User: The target is the DUF4124 domain-containing protein from Legionellales bacterium.

Target sequence: MNIKFSNLVLFSFLTILAFSNNSNARIKCWTNSEGNKECGDKIPPEYTQQGYKELDKRGLVRDEKEKIKTGAELEEAKKQAAEIRKEKEKKRNQQAYDKMLLETYTSVDEIKIARDERINAVQSTIKLTRKRIIKLQYQLDDELLNSNDNNESDKIKSLKDQVSINEVFINKKIDEQEEIKKSYTEYIERFKKLKGYK

Starting minibinder: MDREQRAELEAALRRLQEAMAEGASARAIRRALRALMETIEEHALAMGPEDEDLMEEVREALRELERRSGPPMREVVRMMLEGRR

Modelled complex:
């Protein structure tokens, strides 16, 4: 039987035999401080920052280590890496956005319905707020007719403030409707591209 | 609001509440919601402090719809609640 006692003892034998071949024969060549080529099995520490060549036993170039990048070269490499990372992130973000569109909507018509529902919900809020302002202005007019100089009331100030707050709110909601229109236009255009529509 | 206006709003509210309780279709719930919204808008100038109890019932029905709805409808209901607080 031959299997396999195999596993540990046999591989130990093979491993020992294989070691005789693997770690010799590498020769490194570099330029010393006098500008002359030197070669050896270990590069001196003072030269490890420059590039060097690694040779096999026959003197053929097996590997080449490039010079350690300087401060200016390092800063340029950092810039390029940052640009690549930014582009990868941008691509991942686009893929996530596309996935969201395709998972959320089944058709362009569905996107348009969602858009219109949101615009109409905000429009309803605007309409109600306008009617609230009308009531407040009526109350303010009534208070002004009944006021006297010694009693300009906290009520008049409160009504004016409430009108102003509601006017600001309406302007924000109008801006929200424009944001909805822009966002949903982008959704529709991207969804058509993803589906191959024109 | 006068008696007739209040009854109209109560009926629109009840129709939305019944549609939710029955598990009616999304289309039926949207129709009931739209009718409620339009009734509130139509009578908004006539509402006063005496109608606050009914408006609180409206807000609670909208919050319940928000809680049970998926993200598209939930966002729509939230936008409506901002005008009906």
């Amino acid at each position: 039987m031959n299997i396999k006692f195999s596993n540990l003892v046999l591989f130990s034998f093979l491993t020992i035999l294989a070691f005789s071949n693997n770690s010799n024969a590498r020769i490194k060549c570099w330029t010393n401080s006098e500008g002359n080529k030197e070669c050896g099995d270990k590069i001196p520490p003072e030269y490890t920052q420059q590039g060097y060549k690694e040779l096999d036993k026959r003197g053929l170039v097996r590997d080449e280590k490039e010079k350690i990048k300087t401060g200016a070269e390092l800063e340029e490499a950092k810039k390029q890496a940052a640009e690549i990372r930014k582009e990868k992130e941008k691509k991942r973000n686009q893929q996530a956005y596309d996935k969201m569109l395709l998972e959320t909507y089944t058709s362009v018509d569905e996107i348009k319905i969602a858009r219109d529902e949101r615009i109409n919900a905000v429009q309803s809020t605007i309409k109600l707020t306008r009617k609230r302002i009308i009531k407040l202005q009526y109350q303010l007019d009534d208070e002004l007719l009944n006021s006297n100089d010694n009693n300009e009331s906290d009520k008049i100030k409160s009504l004016k403030d409430q009108v102003s707050i509601n006017e600001v709110f309406i302007n924000k909601k109008i801006d929200e409707q424009e944001e909805i229109k822009k966002s949903y236009t982008e959704y529709i255009e991207r969804f058509k591209k993803l589906k191959g529509y024109k | 609001m006068d008696r007739e206006q209040r009854a109209e709003l109560e009926a629109a509210l009840r129709r939305l509440q019944e549609a939710m309780a029955e598990g009616a279709s999304a289309r039926a719930i949207r129709r009931a919601l739209r009718a409620l919204m339009e009734t509130i808008e139509e009578h908004a100038l006539a509402m006063g402090p005496e109608d606050e109890d009914l408006m609180e019932e409206v807000r609670e029905a909208l919050r319940e719809l928000e809680r049970r709805s998926g993200p598209p409808m939930r966002e729509v209901v939230r936008m409506m609640l901002e005008g009906r607080r």

Advisor: None of these binders has been made or assayed, so all structures and binding outcomes are computed predictions.

User: What does the binder substitution Pro72Ala do?

Advisor: It is predicted to bind far worse than the starting design, which remains the template, the best design so far. Pro72, in binder helix 4, makes a backbone hydrogen bond with the target's Arg118. With alanine, the binder cannot be placed reliably. Proline's ring restricts the backbone, so it may hold a local shape that alanine cannot.

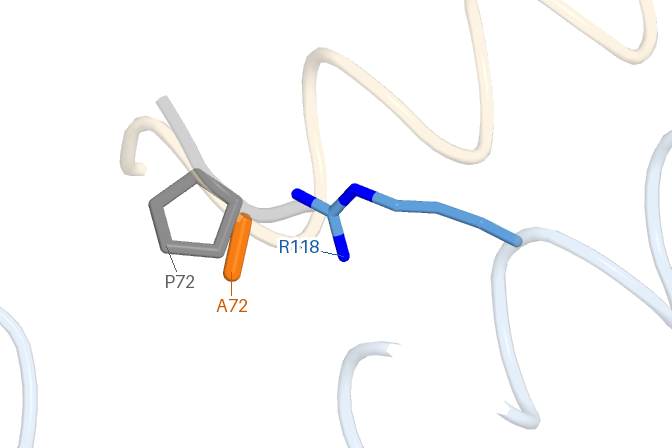
Pro72Ala beside target Arg118, with the old side chain in gray, the new one in orange and target residues in blue. Throughout, dashed lines are the polar contacts of just the one model drawn; only those that persist from model to model count as bonds in the text.

User: And Leu45Ala, in helix 2?

Advisor: Predicted binding is greatly reduced. Leu45 rests against the target's Lys131 and Ile134, whereas the variant has no dependable binding mode. Alanine is probably too short to cover the nonpolar surface offered by the isoleucine and the lysine's carbon chain.

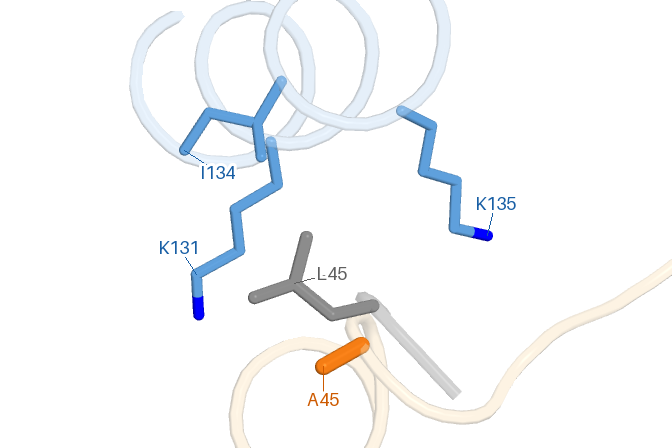
Leu45Ala with target Lys131, Ile134 and Lys135.

User: What about Glu82Phe, in helix 4?

Advisor: It scores far below the template. Glu82 forms a salt bridge with target Lys173, although it also lies near the negative Glu176. Phenylalanine removes both attraction and repulsion, and the complex becomes uncertain, suggesting that the salt bridge is worth the unfavorable neighbor.

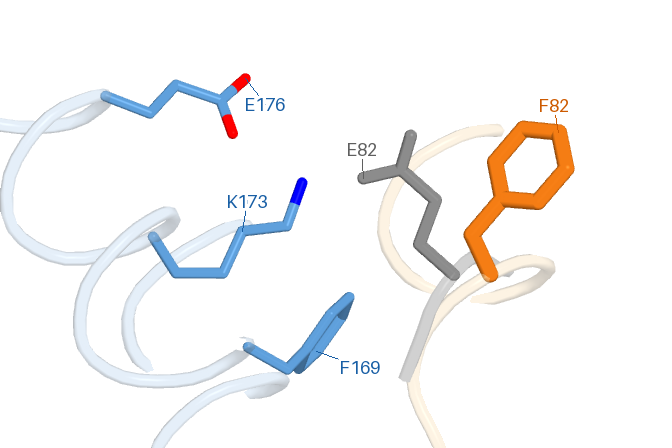
Glu82Phe near target Phe169, Lys173 and Glu176.

User: How does Leu45Glu fare?

Advisor: The predicted effect is strongly negative. Glutamate could in principle pair with the target's Lys131, yet no convincing arrangement emerges. The likely requirement is leucine's hydrophobic contact with Lys131 and Ile134, which an opposite charge does not replace.

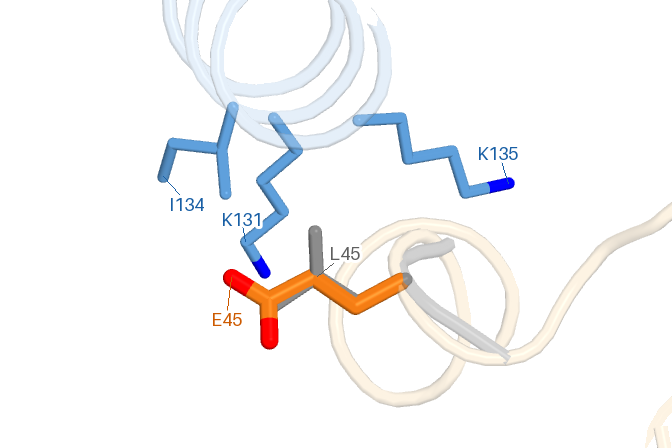
Leu45Glu facing target Lys131, Ile134 and Lys135.

User: What happens with Gly83Tyr, at the end of helix 4?

Advisor: This variant is predicted to bind much worse. Gly83 is close enough to target Thr125 for a backbone hydrogen bond, while the tyrosine version has no trustworthy placement. A large ring may crowd that close approach.

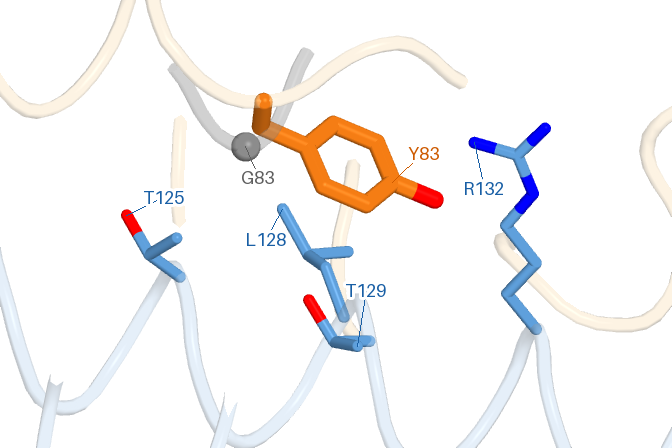
Gly83Tyr among target Thr125, Leu128, Thr129 and Arg132.

User: And Glu75Tyr, in the same helix?

Advisor: Predicted binding is sharply reduced. Glu75 both lies against target Arg118 and forms a salt bridge with it. Tyrosine can stack on arginine but lacks the negative charge, which may be why its interface is unresolved.

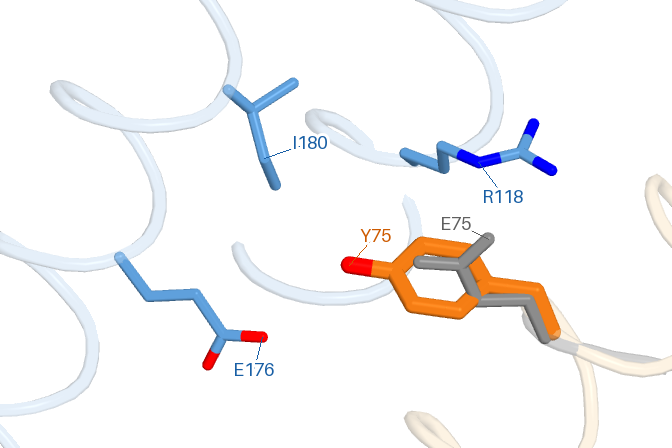
Glu75Tyr with target Arg118, Glu176 and Ile180.

User: What does Pro72Leu give?

Advisor: It scores far below the template, with no reliable geometry to replace the backbone hydrogen bond to target Arg118. Since both small and large nonpolar replacements lose, proline's backbone constraint seems more important than side-chain size.

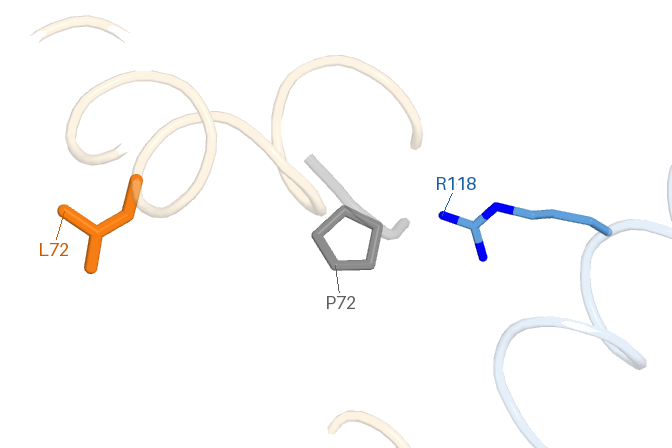
Pro72Leu next to target Arg118.

User: How about Arg85Gln, in the binder's C-terminal tail?

Advisor: Predicted binding is improved, and this variant becomes the template. Arg85 puts a positive charge near the target's Arg132, whereas neutral glutamine only grazes that residue. Relief of repulsion is the likely benefit, and it comes despite the loss of the backbone hydrogen bond between binder Gly83 and target Thr125.

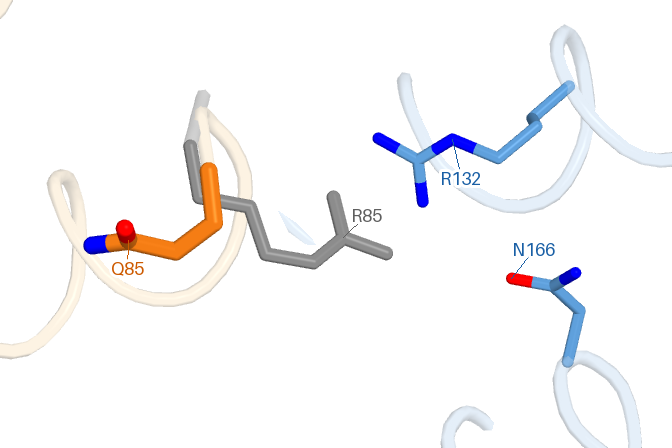
Arg85Gln near target Arg132 and Asn166.

User: On that template, what does Met79Trp do?

Advisor: The predicted effect is large and negative. From helix 4, Met79 nestles against the target's Arg118, Ala121 and Val122, with a backbone hydrogen bond to Thr125. The tryptophan variant finds no clear fit, perhaps because its rigid double ring is too bulky there.

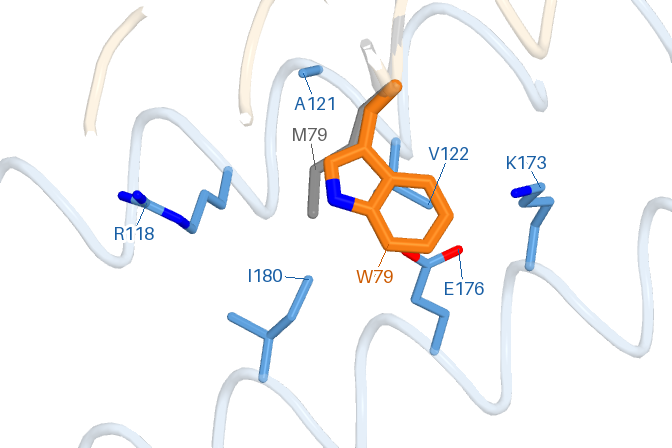
Met79Trp among target Arg118, Ala121, Val122 and their neighbors.

User: And Ala44Gln, in helix 2?

Advisor: It is predicted to bind far worse. Ala44 touches target Lys131 and makes a backbone hydrogen bond with Lys135. Glutamine leaves the binder's position in doubt, and its longer, polar side chain may not fit where a methyl group does.

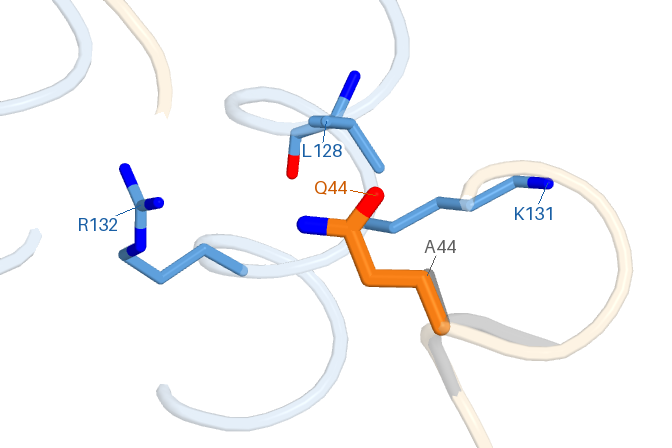
Ala44Gln with target Leu128, Lys131 and Arg132.

User: What about Met47Gln, in the loop after helix 2?

Advisor: This substitution scores far below the template and yields no well-defined complex. Met47's contact is a backbone hydrogen bond with target Lys135, which glutamine could also make, so the contacts do not explain the loss.

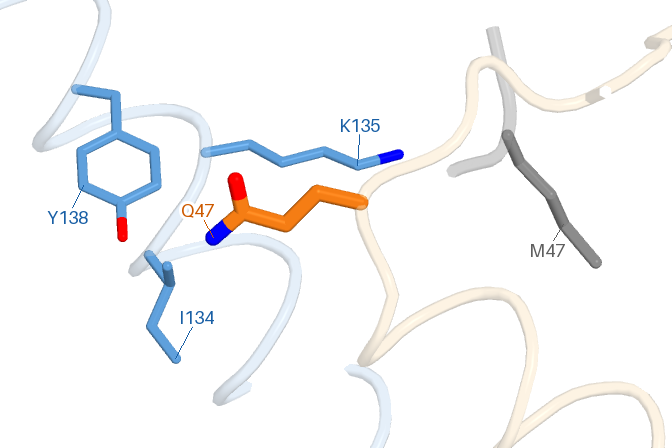
Met47Gln beside target Ile134, Lys135 and Tyr138.

User: How does the round with Leu45Asn go?

Advisor: Predicted binding is greatly reduced. In this template Leu45 lies across the target's Lys131, Ile134 and Lys135, and asparagine gives no credible interface. Alanine, glutamate and asparagine all sacrifice hydrophobic bulk, which is plausibly what this patch needs.

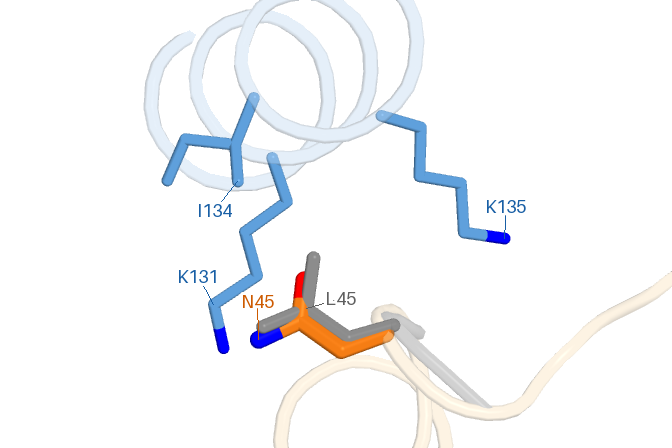
Leu45Asn with target Lys131, Ile134 and Lys135.

User: And Ala44Arg?

Advisor: It is predicted to bind much worse. Alanine's contacts with target Lys131 and Lys135 give way to an uncertain placement. Crowding would account for both this result and glutamine's, and arginine may add repulsion from the lysines.

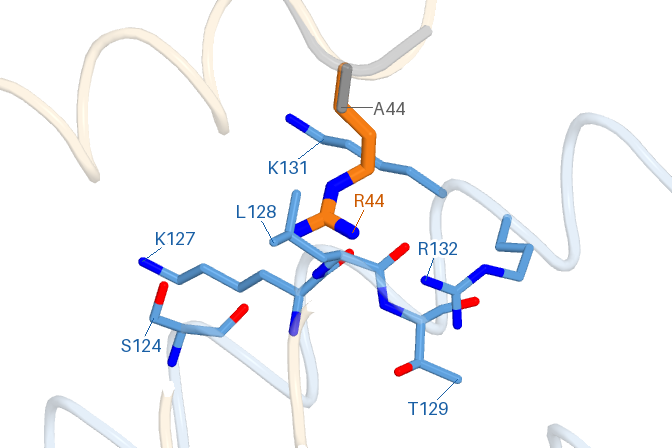
Ala44Arg near target Lys127, Leu128, Lys131 and Arg132.

User: What is the effect of Val76Asp, in helix 4?

Advisor: The predicted effect is strongly negative. Val76 sits against the target's Glu117 and Arg118, while the variant's contacts cannot be assigned with confidence. Aspartate probably pays for partly burying a charge, especially beside the negative Glu117.

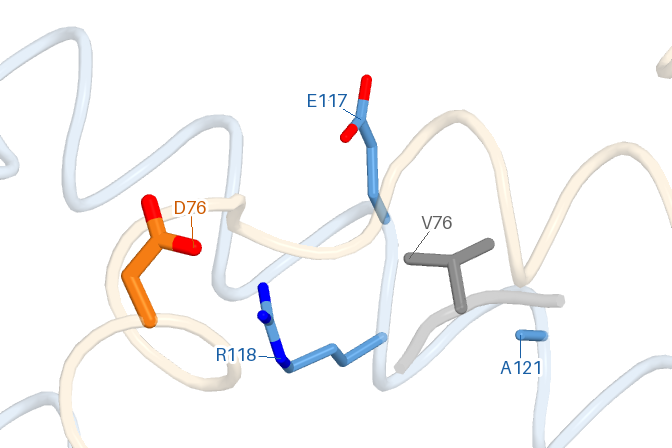
Val76Asp facing target Glu117, Arg118 and Ala121.

User: What about Met80Tyr, one turn along?

Advisor: It is predicted to bind better, and joins Arg85Gln in the template. Methionine contacts the target's Ala121, and tyrosine keeps that contact while also reaching Ser124. These small target side chains appear to leave room for a broad ring to cover more of the helix.

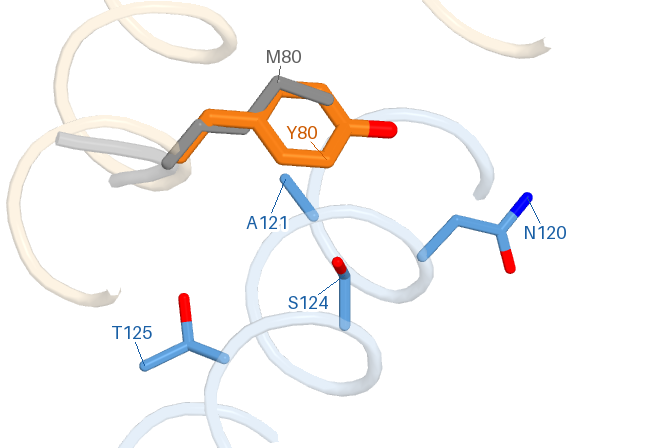
Met80Tyr with target Asn120, Ala121, Ser124 and Thr125.

User: And Met79Ile?

Advisor: It scores above the template and is carried forward. In the Tyr80 design, Met79 touches target Arg118 and Ala121 but no longer Val122. Isoleucine contacts all three and keeps the backbone hydrogen bond to Thr125, so its compact, branched shape may fit better. There are losses elsewhere: binder Arg30 gives up its salt bridge with target Glu117, and binder Arg84 loses its hydrogen bond to Ser124 and its contact with Leu128.

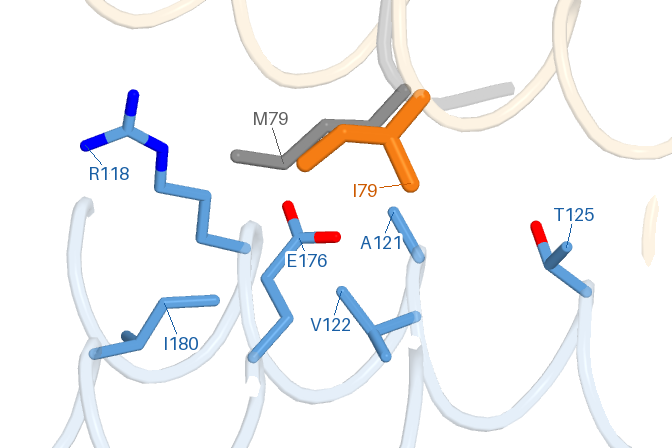
Met79Ile among target Arg118, Ala121, Val122 and Thr125.

User: What does Ile79Arg do?

Advisor: Predicted binding is severely reduced. Isoleucine's fit against target Arg118, Ala121 and Val122 is replaced by no dependable arrangement. Like tryptophan, arginine may be too large, and it also brings a positive charge to a largely nonpolar spot beside Arg118.

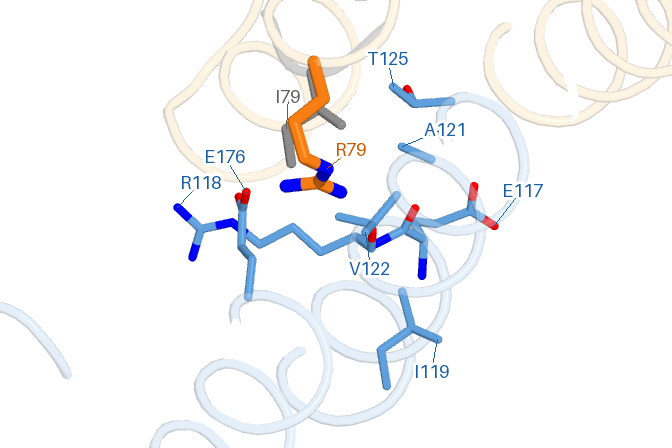
Ile79Arg near target Arg118, Ala121, Val122 and Thr125.

User: And Arg84Lys, in the tail?

Advisor: Predicted binding is essentially unchanged, so the template keeps Arg84. That arginine only brushes target Arg132, while lysine makes a backbone hydrogen bond with it. The charge is the same, and one extra bond in a potentially mobile tail may count for little.

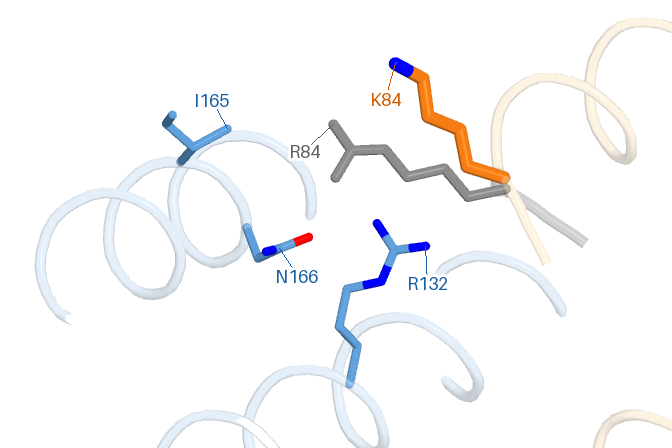
Arg84Lys with target Arg132, Ile165 and Asn166.

User: Which design ranks highest, and what does this target want from a binder?

Advisor: The best is Met79Ile + Met80Tyr + Arg85Gln, which has a confidently modelled interface and is predicted to bind far better than the start.

Its sequence: MDREQRAELEAALRRLQEAMAEGASARAIRRALRALMETIEEHALAMGPEDEDLMEEVREALRELERRSGPPMREVVRIYLEGRQ

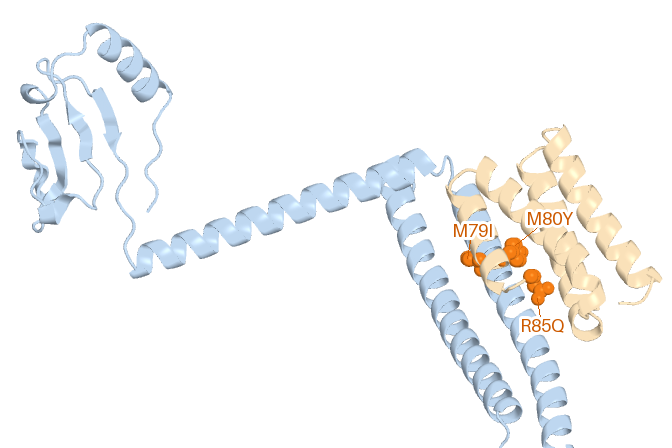
The whole final complex, with the target in pale blue, the binder in pale orange and side chains that differ from the start as orange spheres.

The predictions favor two binder helices laid against a largely helical target surface. On helix 4, they prefer a medium-sized, branched hydrophobic residue, Ile79, against target Arg118, Ala121 and Val122, and an aromatic Tyr80 over Ala121 and Ser124. They also favor keeping the binder's nonpolar Val76, tiny Gly83 and rigid Pro72, which now touches target Thr104. The acidic Glu75 and Glu82 supply salt bridges to target Arg118 and Lys173, respectively.

On helix 2, they favor a small Ala44 and a hydrophobic Leu45 at the target patch formed by Lys131, Ile134 and Lys135, with Met47 retained in the following loop. Binder Arg30 and Arg34 meet target Glu117, binder Ile40 covers Leu128, and binder Glu41 hydrogen-bonds to Ser124, though no substitution probes these four. At binder position 85, near target Arg132, neutral glutamine is preferred to arginine.

The predictions argue against bulky replacements at binder positions 44, 79 and 83, charges at the nonpolar positions 45, 76 and 79, shortening Leu45, and trading either salt-bridging glutamate for an aromatic ring.